User: The target is a transglycosylase from Alphaproteobacteria, possibly a single domain of it.

Target sequence: MGKVLAACIFMAAQTYGLPPAVLLGIYQIEAGRVGQEVGPNRNGSYDLGPMQINTIWVPELAAQWGVSAGTARHWLRDDPCTNVGVAAWILRTHLDETNDLSRAIAQYHSRTPHIGNGYKYRVIASMKKHGLVKTTR

Starting nanobody, numbered sequentially along the chain: QVQLVESGGGLVQAGGSLRLSCAASGSISGVLIMGWYRQAPGKQRELVAAITVSGKTNYADSVKGRFTISRDNAKNTVYLQMNSLKPGDTAVYYCNLRMLPNGKRYSYWGQGTQVTVSS

Structure prediction before any mutation:
């Protein structure tokens, strides 16, 4: 992981009041690169950049940023801190709704419980594998 | 909290130049998008230019080629270089700091700086 991307993750975590370890775990599962587009998905969407942000978010982001959909899409794909910041915002949104970080991680991927929980367990397993979760006995 | 302070406005003749500055206090690094908006009397506030932390930019069509947005992340400052000014550029210019869709918590505005372009 590059120094710029790591800095983006820690800054996003601080900005949205999230554990950096969770954002790192999501990044490890998504495994995207700056400038990457993956797709099409079944619904015709693409996943963009390091955190693999789905293009379904582009219209809302364009409206919030006051830019075109094309500009918002390109910033998501090519600007590492914009990409990570969007991921952090999505996670914070779910955390605000659920008031439960574990459930928020699941919902980050899918609101369908068995699908989201599978993702959550993969994120947590990755965090444990990389020493991002402290377990003291 | 973030506070935004604009400076550099004033009266200028058509064809002239001004450089606006917006200094932010507090932690604004990372995922923040900074921009300039303007509002003429009786009109709605409109986007002029926006810039990401890595320097990606966007401009309103009415200012492309004449205005340049830039930022200095070390100083937490965004600049708007305005060249070839026209009377239609007369407005109060507001600095804006935006975060993603829940902008209420992370959307901040300066108090504005007047730009008046005389013919």
């Amino acid at each position: 992981m590059g120094k710029v991307l790591a800095a983006c993750i820690f800054m996003a975590a601080q900005t949205y009041g999230l554990p950096p370890a969770v954002l790192l775990g999501i990044y490890q599962i998504e495994a995207g690169r700056v400038g990457q587009e993956v797709g099409p998905n079944r619904n015709g969407s693409y996943d963009l950049g390091p955190m693999q942000i789905n293009t379904i978010w582009v219209p809302e982001l364009a409206a919030q940023w006051g830019v075109s959909a094309g500009t918002a899409r390109h910033w998501l794909r090519d600007d590492p801190c914009t990409n990570v910041g969007v991921a952090a915002w999505i996670l914070r949104t779910h955390l605000d709704e659920t008031n439960d970080l574990s459930r928020a991680i699941a919902q980050y991927h899918s609101r369908t419980p068995h699908i989201g929980n599978g993702y959550k367990y993969r994120v947590i397993a990755s965090m444990k594998k990389h020493g991002l979760v402290k377990t003291t006995r | 909290q973030v506070q935004l302070v604009e400076s550099g406005g004033g009266l200028v003749q058509a064809g002239g130049s001004l450089r606006l500055s917006c200094a932010a206090s507090g932690s604004i690094s990372g995922v923040l998008i900074m921009g300039w908006y303007r509002q003429a009397p009786g009109k709605q506030r409109e986007l002029v230019a926006a810039i990401t932390v890595s320097g990606k930019t966007n401009y309103a069509d009415s200012v492309k080629g004449r205005f340049t947005i830039s930022r200095d992340n070390a100083k937490n400052t965004v600049y708007l270089q305005m060249n070839s000014l026209k009377p239609g550029d007369t407005a109060v210019y507001y600095c804006n700091l935006r975060m993603l869709p829940n902008g209420k918590r992370y959307s901040y505005w300066g108090q504005g700086t007047q730009v008046t372009v005389s013919s």

Model: All structures and binding outcomes here are predictions from modeled complexes, not measurements.

User: What happens with arginine in place of the binder's Gly30?

Model: This candidate scores below the starting design, which remains the incumbent. Gly30, in CDR1, only grazes the target's Met11. With arginine there, the complex cannot be modeled reliably, so the contacts offer no explanation.

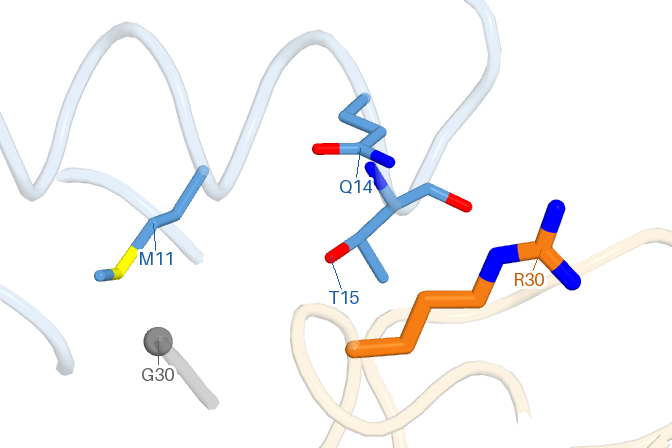
Arginine in place of Gly30, overlaid on the incumbent's pose near target Met11, Gln14 and Thr15, with the old residue gray, the new one orange and the target blue. These views use one predicted model apiece and draw its polar contacts as dashes; the discussion ignores those that don't recur across predictions.

User: What about histidine in place of Ser54?

Model: Predicted binding is reduced, and serine stays. In CDR2, Ser54 hydrogen-bonds to the target's Asp79. The candidate has no dependable pose, but a plausible inference is that a bulky ring cannot reach the carboxylate the way a small hydroxyl does.

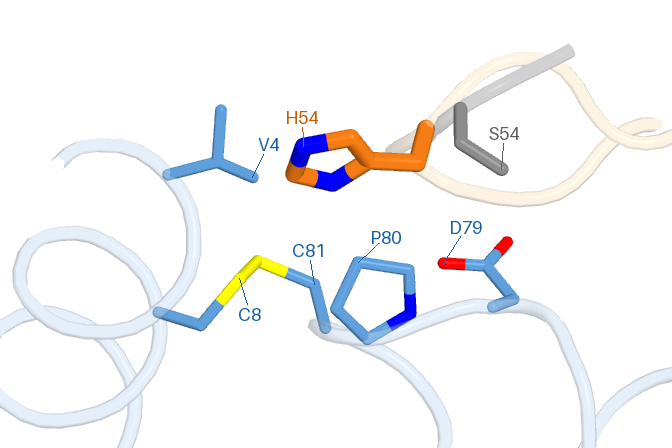
Histidine in place of Ser54, with target Asp79, Pro80 and Cys81.

User: And leucine in place of Asn58?

Model: It ranks lower and is dropped. Asn58, also in CDR2, rests against the target's Thr71 and Trp75. Leucine is similar in size but lacks the polar amide, which may matter here, although its own placement is too uncertain to tell.

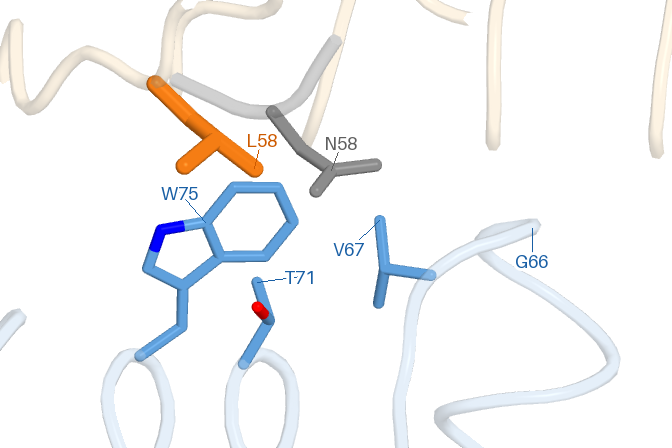
Leucine in place of Asn58, with target Val67, Thr71 and Trp75.

User: How does a candidate fare with lysine in place of Gly30 and arginine in place of Tyr106?

Model: The pair is expected to reduce affinity, so neither is kept. Gly30 hardly meets the target, and Tyr106 in CDR3 has no consistent partner on it. No trustworthy pose emerges. Both candidates with a long, positive side chain at 30 fall behind, but here the mutation at 106 could also be responsible.

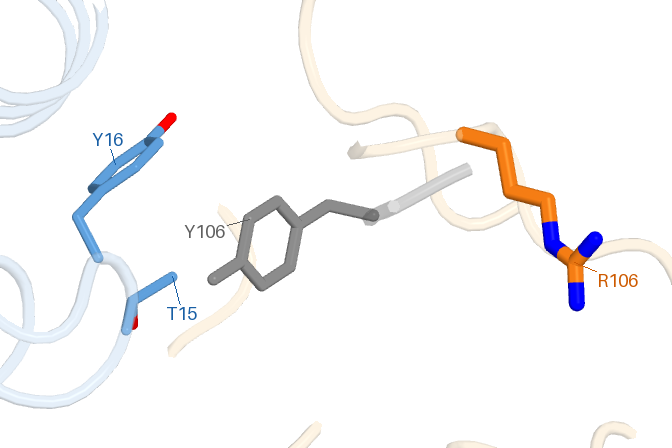
Arginine in place of Tyr106, overlaid on the incumbent's pose near target Thr15 and Tyr16.

User: Suppose there is isoleucine in place of Asn58 and tyrosine in place of Leu100?

Model: That scores far below the incumbent. Asn58 lies against the target's Thr71 and Trp75, while Leu100 in CDR3 nestles against its Trp65, Gly85 and Val86. Tyrosine might crowd that nonpolar patch, and isoleucine removes the amide at 58. With both changed and the pose unresolved, neither can be singled out.

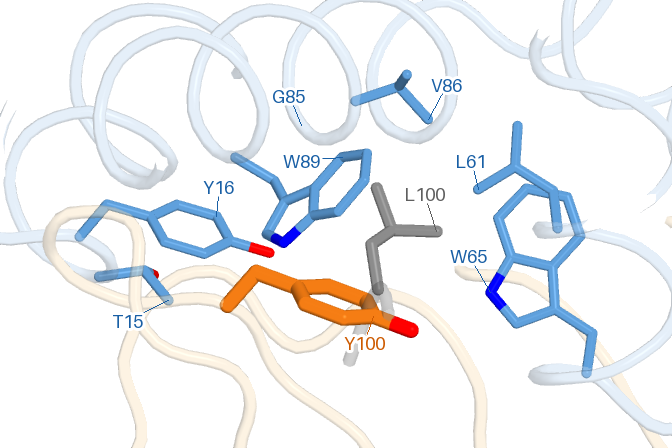
Tyrosine in place of Leu100, overlaid on the incumbent's pose near target Trp65, Gly85, Val86 and Trp89.

User: What does glutamine in place of Met99 do?

Model: It is predicted to be harmful, and methionine stays. This CDR3 residue only brushes the target's Trp65, and the candidate cannot be placed with confidence. Methionine may help support the loop itself, but the contacts do not settle that.

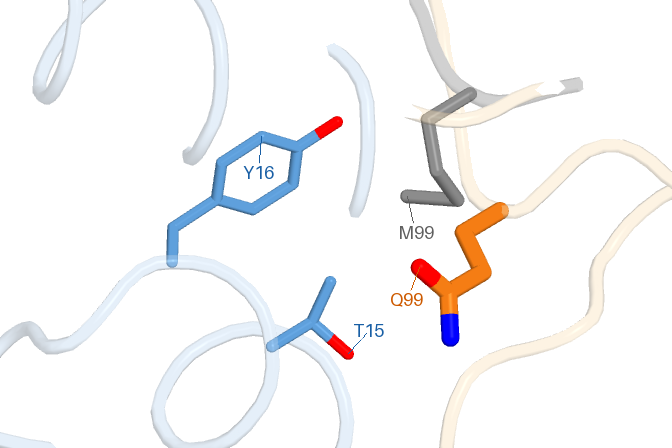
Glutamine in place of Met99, with target Thr15 and Tyr16.

User: How about isoleucine in place of Pro101?

Model: The candidate ranks lower, leaving the starting design as incumbent. Pro101 in CDR3 sits against the target's Leu61, Gln64 and Trp89. Isoleucine is also nonpolar, yet gives no reliable complex, which suggests that hydrophobicity alone is not enough here.

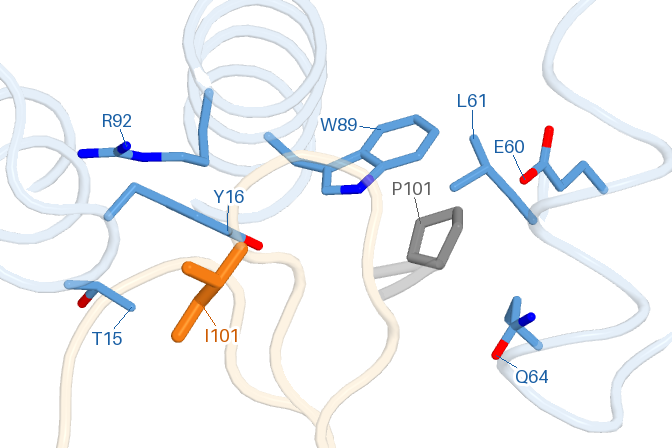
Isoleucine in place of Pro101, overlaid on the incumbent's pose near target Leu61, Gln64 and Trp89.

User: And tyrosine in place of Pro101?

Model: Predicted binding is improved, and this becomes the incumbent. The pose shifts, so that Tyr101 gives up proline's contacts with Leu61 and Gln64 and only skims the target's Thr15, Tyr16 and Trp89. The binder's Leu100 gains a backbone hydrogen bond to Tyr16 and contact with Gln64, and its Lys104 gains a backbone hydrogen bond to Trp89. In exchange, binder Val53 leaves target Cys81, and Leu100 leaves Gly85.

The benefit seems to come from the new seating of the loop more than from the ring's own contacts. Since isoleucine does not help, simply removing proline is apparently insufficient.

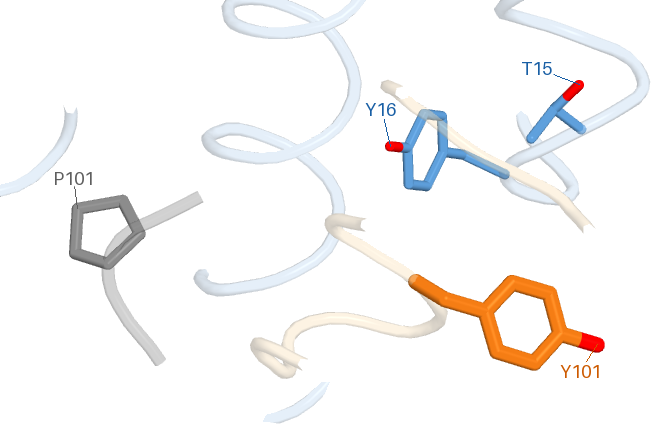
Tyrosine in place of Pro101, with the earlier binder overlaid on the new pose near target Thr15 and Tyr16.

User: What comes of aspartate in place of Ser29 together with phenylalanine in place of Ala50?

Model: They are expected to reduce affinity sharply, and both are discarded. Ser29 in CDR1 lightly touches the target's Thr15, and Ala50 in CDR2 is just within reach of its Val67 and Trp75. The new pose is uncertain. A large ring may not fit at 50, but the added charge at 29 could equally be the cause.

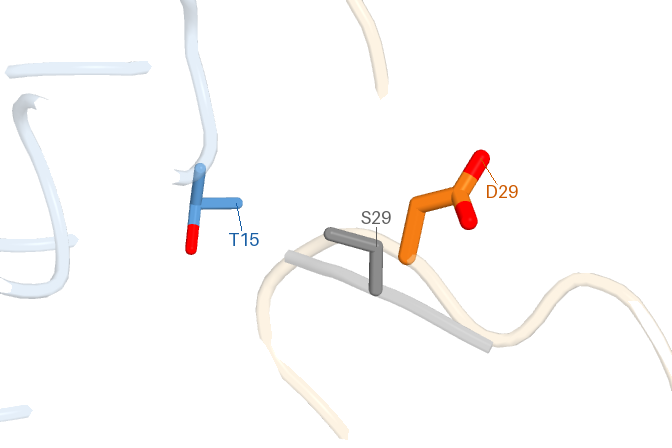
Aspartate in place of Ser29, overlaid on the incumbent's pose near target Thr15.

User: What about leucine in place of Lys56?

Model: It scores above the incumbent and is carried forward alongside Tyr101. In CDR2, leucine lies against the same target residues as lysine does, Trp75, Asp78 and Asp79, and the binder's Ala50 now settles onto Trp75 too. Lysine might seem the natural partner for aspartates, but it forms no salt bridge with them in the model. A compact nonpolar side chain probably covers the tryptophan better.

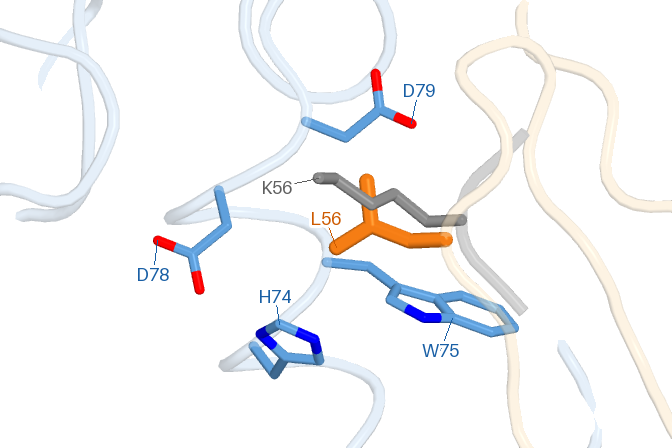
Leucine in place of Lys56, with target His74, Trp75, Asp78 and Asp79.

User: How do glycine in place of Asn102 and serine in place of Gly103 fare together?

Model: The pair is expected to enhance affinity, and both join the incumbent. Position 102 stays marginal in CDR3: asparagine grazes the target's Thr15, Tyr16, Arg92 and Asp96, and glycine grazes Tyr16, Trp89 and Arg92. Position 103 goes from glancing contacts to resting against Thr93 and Asp96, with a hydrogen bond to Asp96.

A serine hydroxyl suits a carboxylate, and a neighboring glycine may let the loop turn to present it. Neither mutation appears alone, so the credit belongs to the pair.

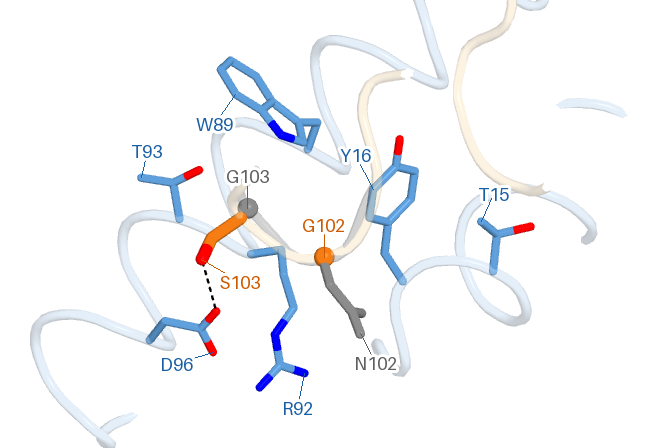
Glycine in place of Asn102 and serine in place of Gly103, with target Trp89, Arg92, Thr93 and Asp96.

User: What is the effect of proline in place of Arg105?

Model: Predicted binding is greatly reduced, so arginine stays. Arg105 in CDR3 forms a salt bridge with the target's Glu60 and lies along Gln64 and Trp89. Proline, short and uncharged, keeps none of this. The binder's Val31 in CDR1 also loses its backbone hydrogen bond to target Tyr16 and its contacts with Gly85 and Val86. Both the missing charge and a constrained backbone may contribute.

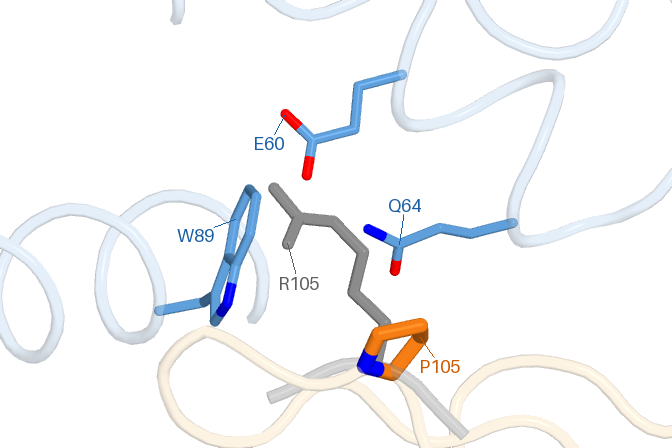
Proline in place of Arg105, with target Glu60, Gln64 and Trp89.

User: And leucine in place of Val31?

Model: This ranks lower and is not kept. The backbone hydrogen bond to the target's Tyr16 survives, as does contact with Gly85, but the longer side chain trades Val86 for Thr82. In CDR3, Tyr101 loses contact with target Thr15, and Ser103 lets go of Thr93 and its hydrogen bond to Asp96. The extra bulk seems to nudge the binder enough to loosen another loop.

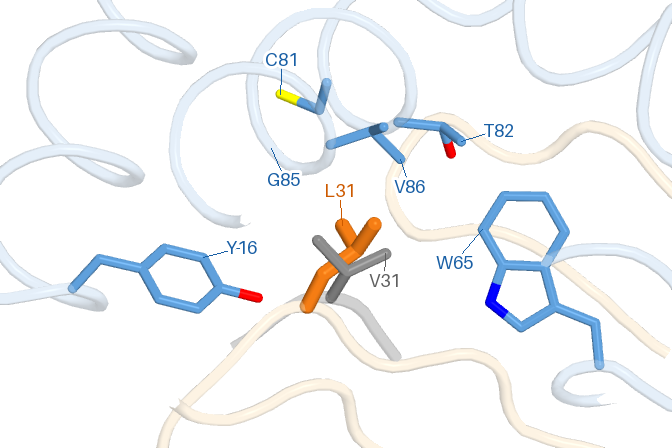
Leucine in place of Val31, with target Tyr16, Thr82, Gly85 and Val86.

User: What about serine in place of Asn58 with leucine in place of Ser103?

Model: The candidate falls far below the incumbent, which stands. In the current pose, Asn58 hydrogen-bonds to the target's Thr71, whereas the shorter serine retains only the contact with Trp75. Leu103 still meets target Thr93 and Asp96, but its side chain cannot hydrogen-bond. The binder's Lys104 loses its backbone bond to Trp89, and Tyr101 gains contact with Tyr16. Lost polar interactions are a likely cause, though each mutation's share is unknown.

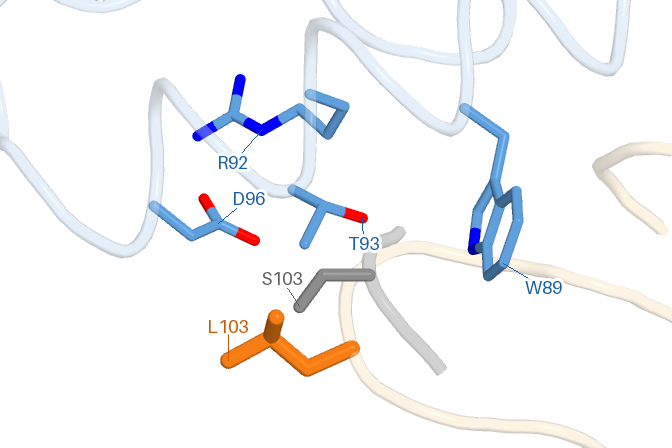
Leucine in place of Ser103, with target Trp89, Arg92, Thr93 and Asp96.

User: How does methionine in place of Ala50 do?

Model: It is predicted to be harmful, and alanine is retained. Both residues lean on the target's Trp75, so the contacts do not explain the difference. Methionine finds no new partner for its extra length, and space may be limited, which would also fit the earlier candidate containing Phe50.

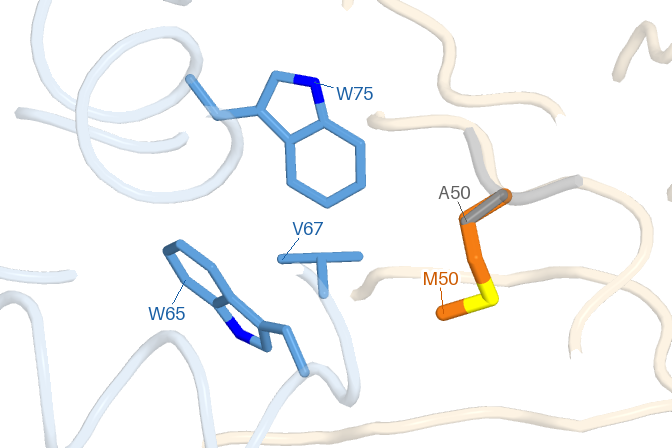
Methionine in place of Ala50, with target Trp65, Val67 and Trp75.

User: And proline in place of Ser103?

Model: That is expected to reduce affinity greatly, and serine stays. Proline loses the target's Thr93 and Asp96, hydrogen bond included, and only brushes Trp89. The binder's Leu100 gains contact with Trp65, and Tyr101 gains contact and a backbone hydrogen bond with Tyr16, but Val31 loses its hold on Tyr16, Gly85 and Val86. Besides removing the hydroxyl, proline probably reshapes CDR3 at CDR1's expense.

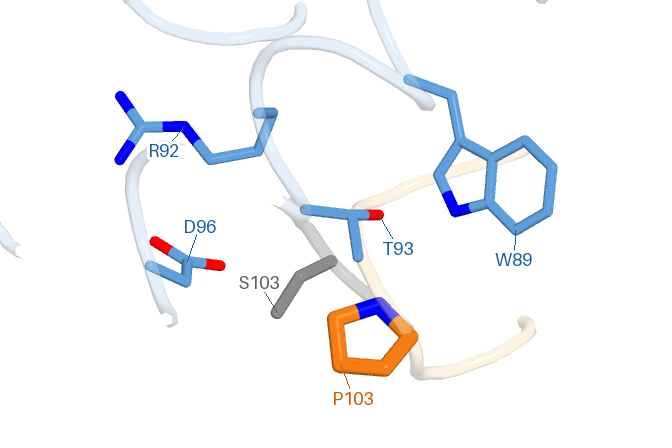
Proline in place of Ser103, with target Trp89, Arg92, Thr93 and Asp96.

User: Which design is best overall, and what does this target want from a binder?

Model: The best carries Leu56, Tyr101, Gly102 and Ser103. It ranks far higher than the start in predicted binding, and its interface is modeled with confidence.

Final sequence: QVQLVESGGGLVQAGGSLRLSCAASGSISGVLIMGWYRQAPGKQRELVAAITVSGLTNYADSVKGRFTISRDNAKNTVYLQMNSLKPGDTAVYYCNLRMLYGSKRYSYWGQGTQVTVSS

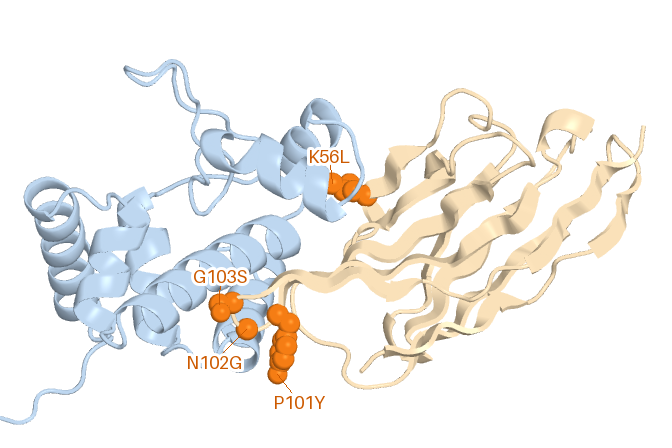
The whole final complex, with the target pale blue, the binder pale orange and the side chains that differ from the start as orange spheres.

Around the target's Trp75, the predictions favor nonpolar cover from the binder's Ile33, a small Ala50 and Leu56. Beside these, they favor short polar side chains: Thr52 and Ser54 bond to target Asp79, and Asn58 to Thr71. In CDR1, a compact Val31 fits against target Gly85 and Val86 while its backbone bonds to Tyr16.

In CDR3, they favor tyrosine at 101, glycine at 102 paired with a serine at 103 that reaches target Asp96, and a long, positive Arg105 for Glu60. Arg98 bonds to the target's backbone at Gln64 and Trp65, and Leu100 rests against Gln64 and Trp89. Backbone hydrogen bonds link binder Leu100, Lys104 and Tyr106 to target Tyr16, Trp89 and Gln64, respectively, so loop shape appears to matter alongside side-chain chemistry.

The predictions disfavor extra bulk at 31, 50 and 54, arginine at 30, glutamine at 99, isoleucine at 101, loss of the amide at 58, and especially proline at 103 or 105.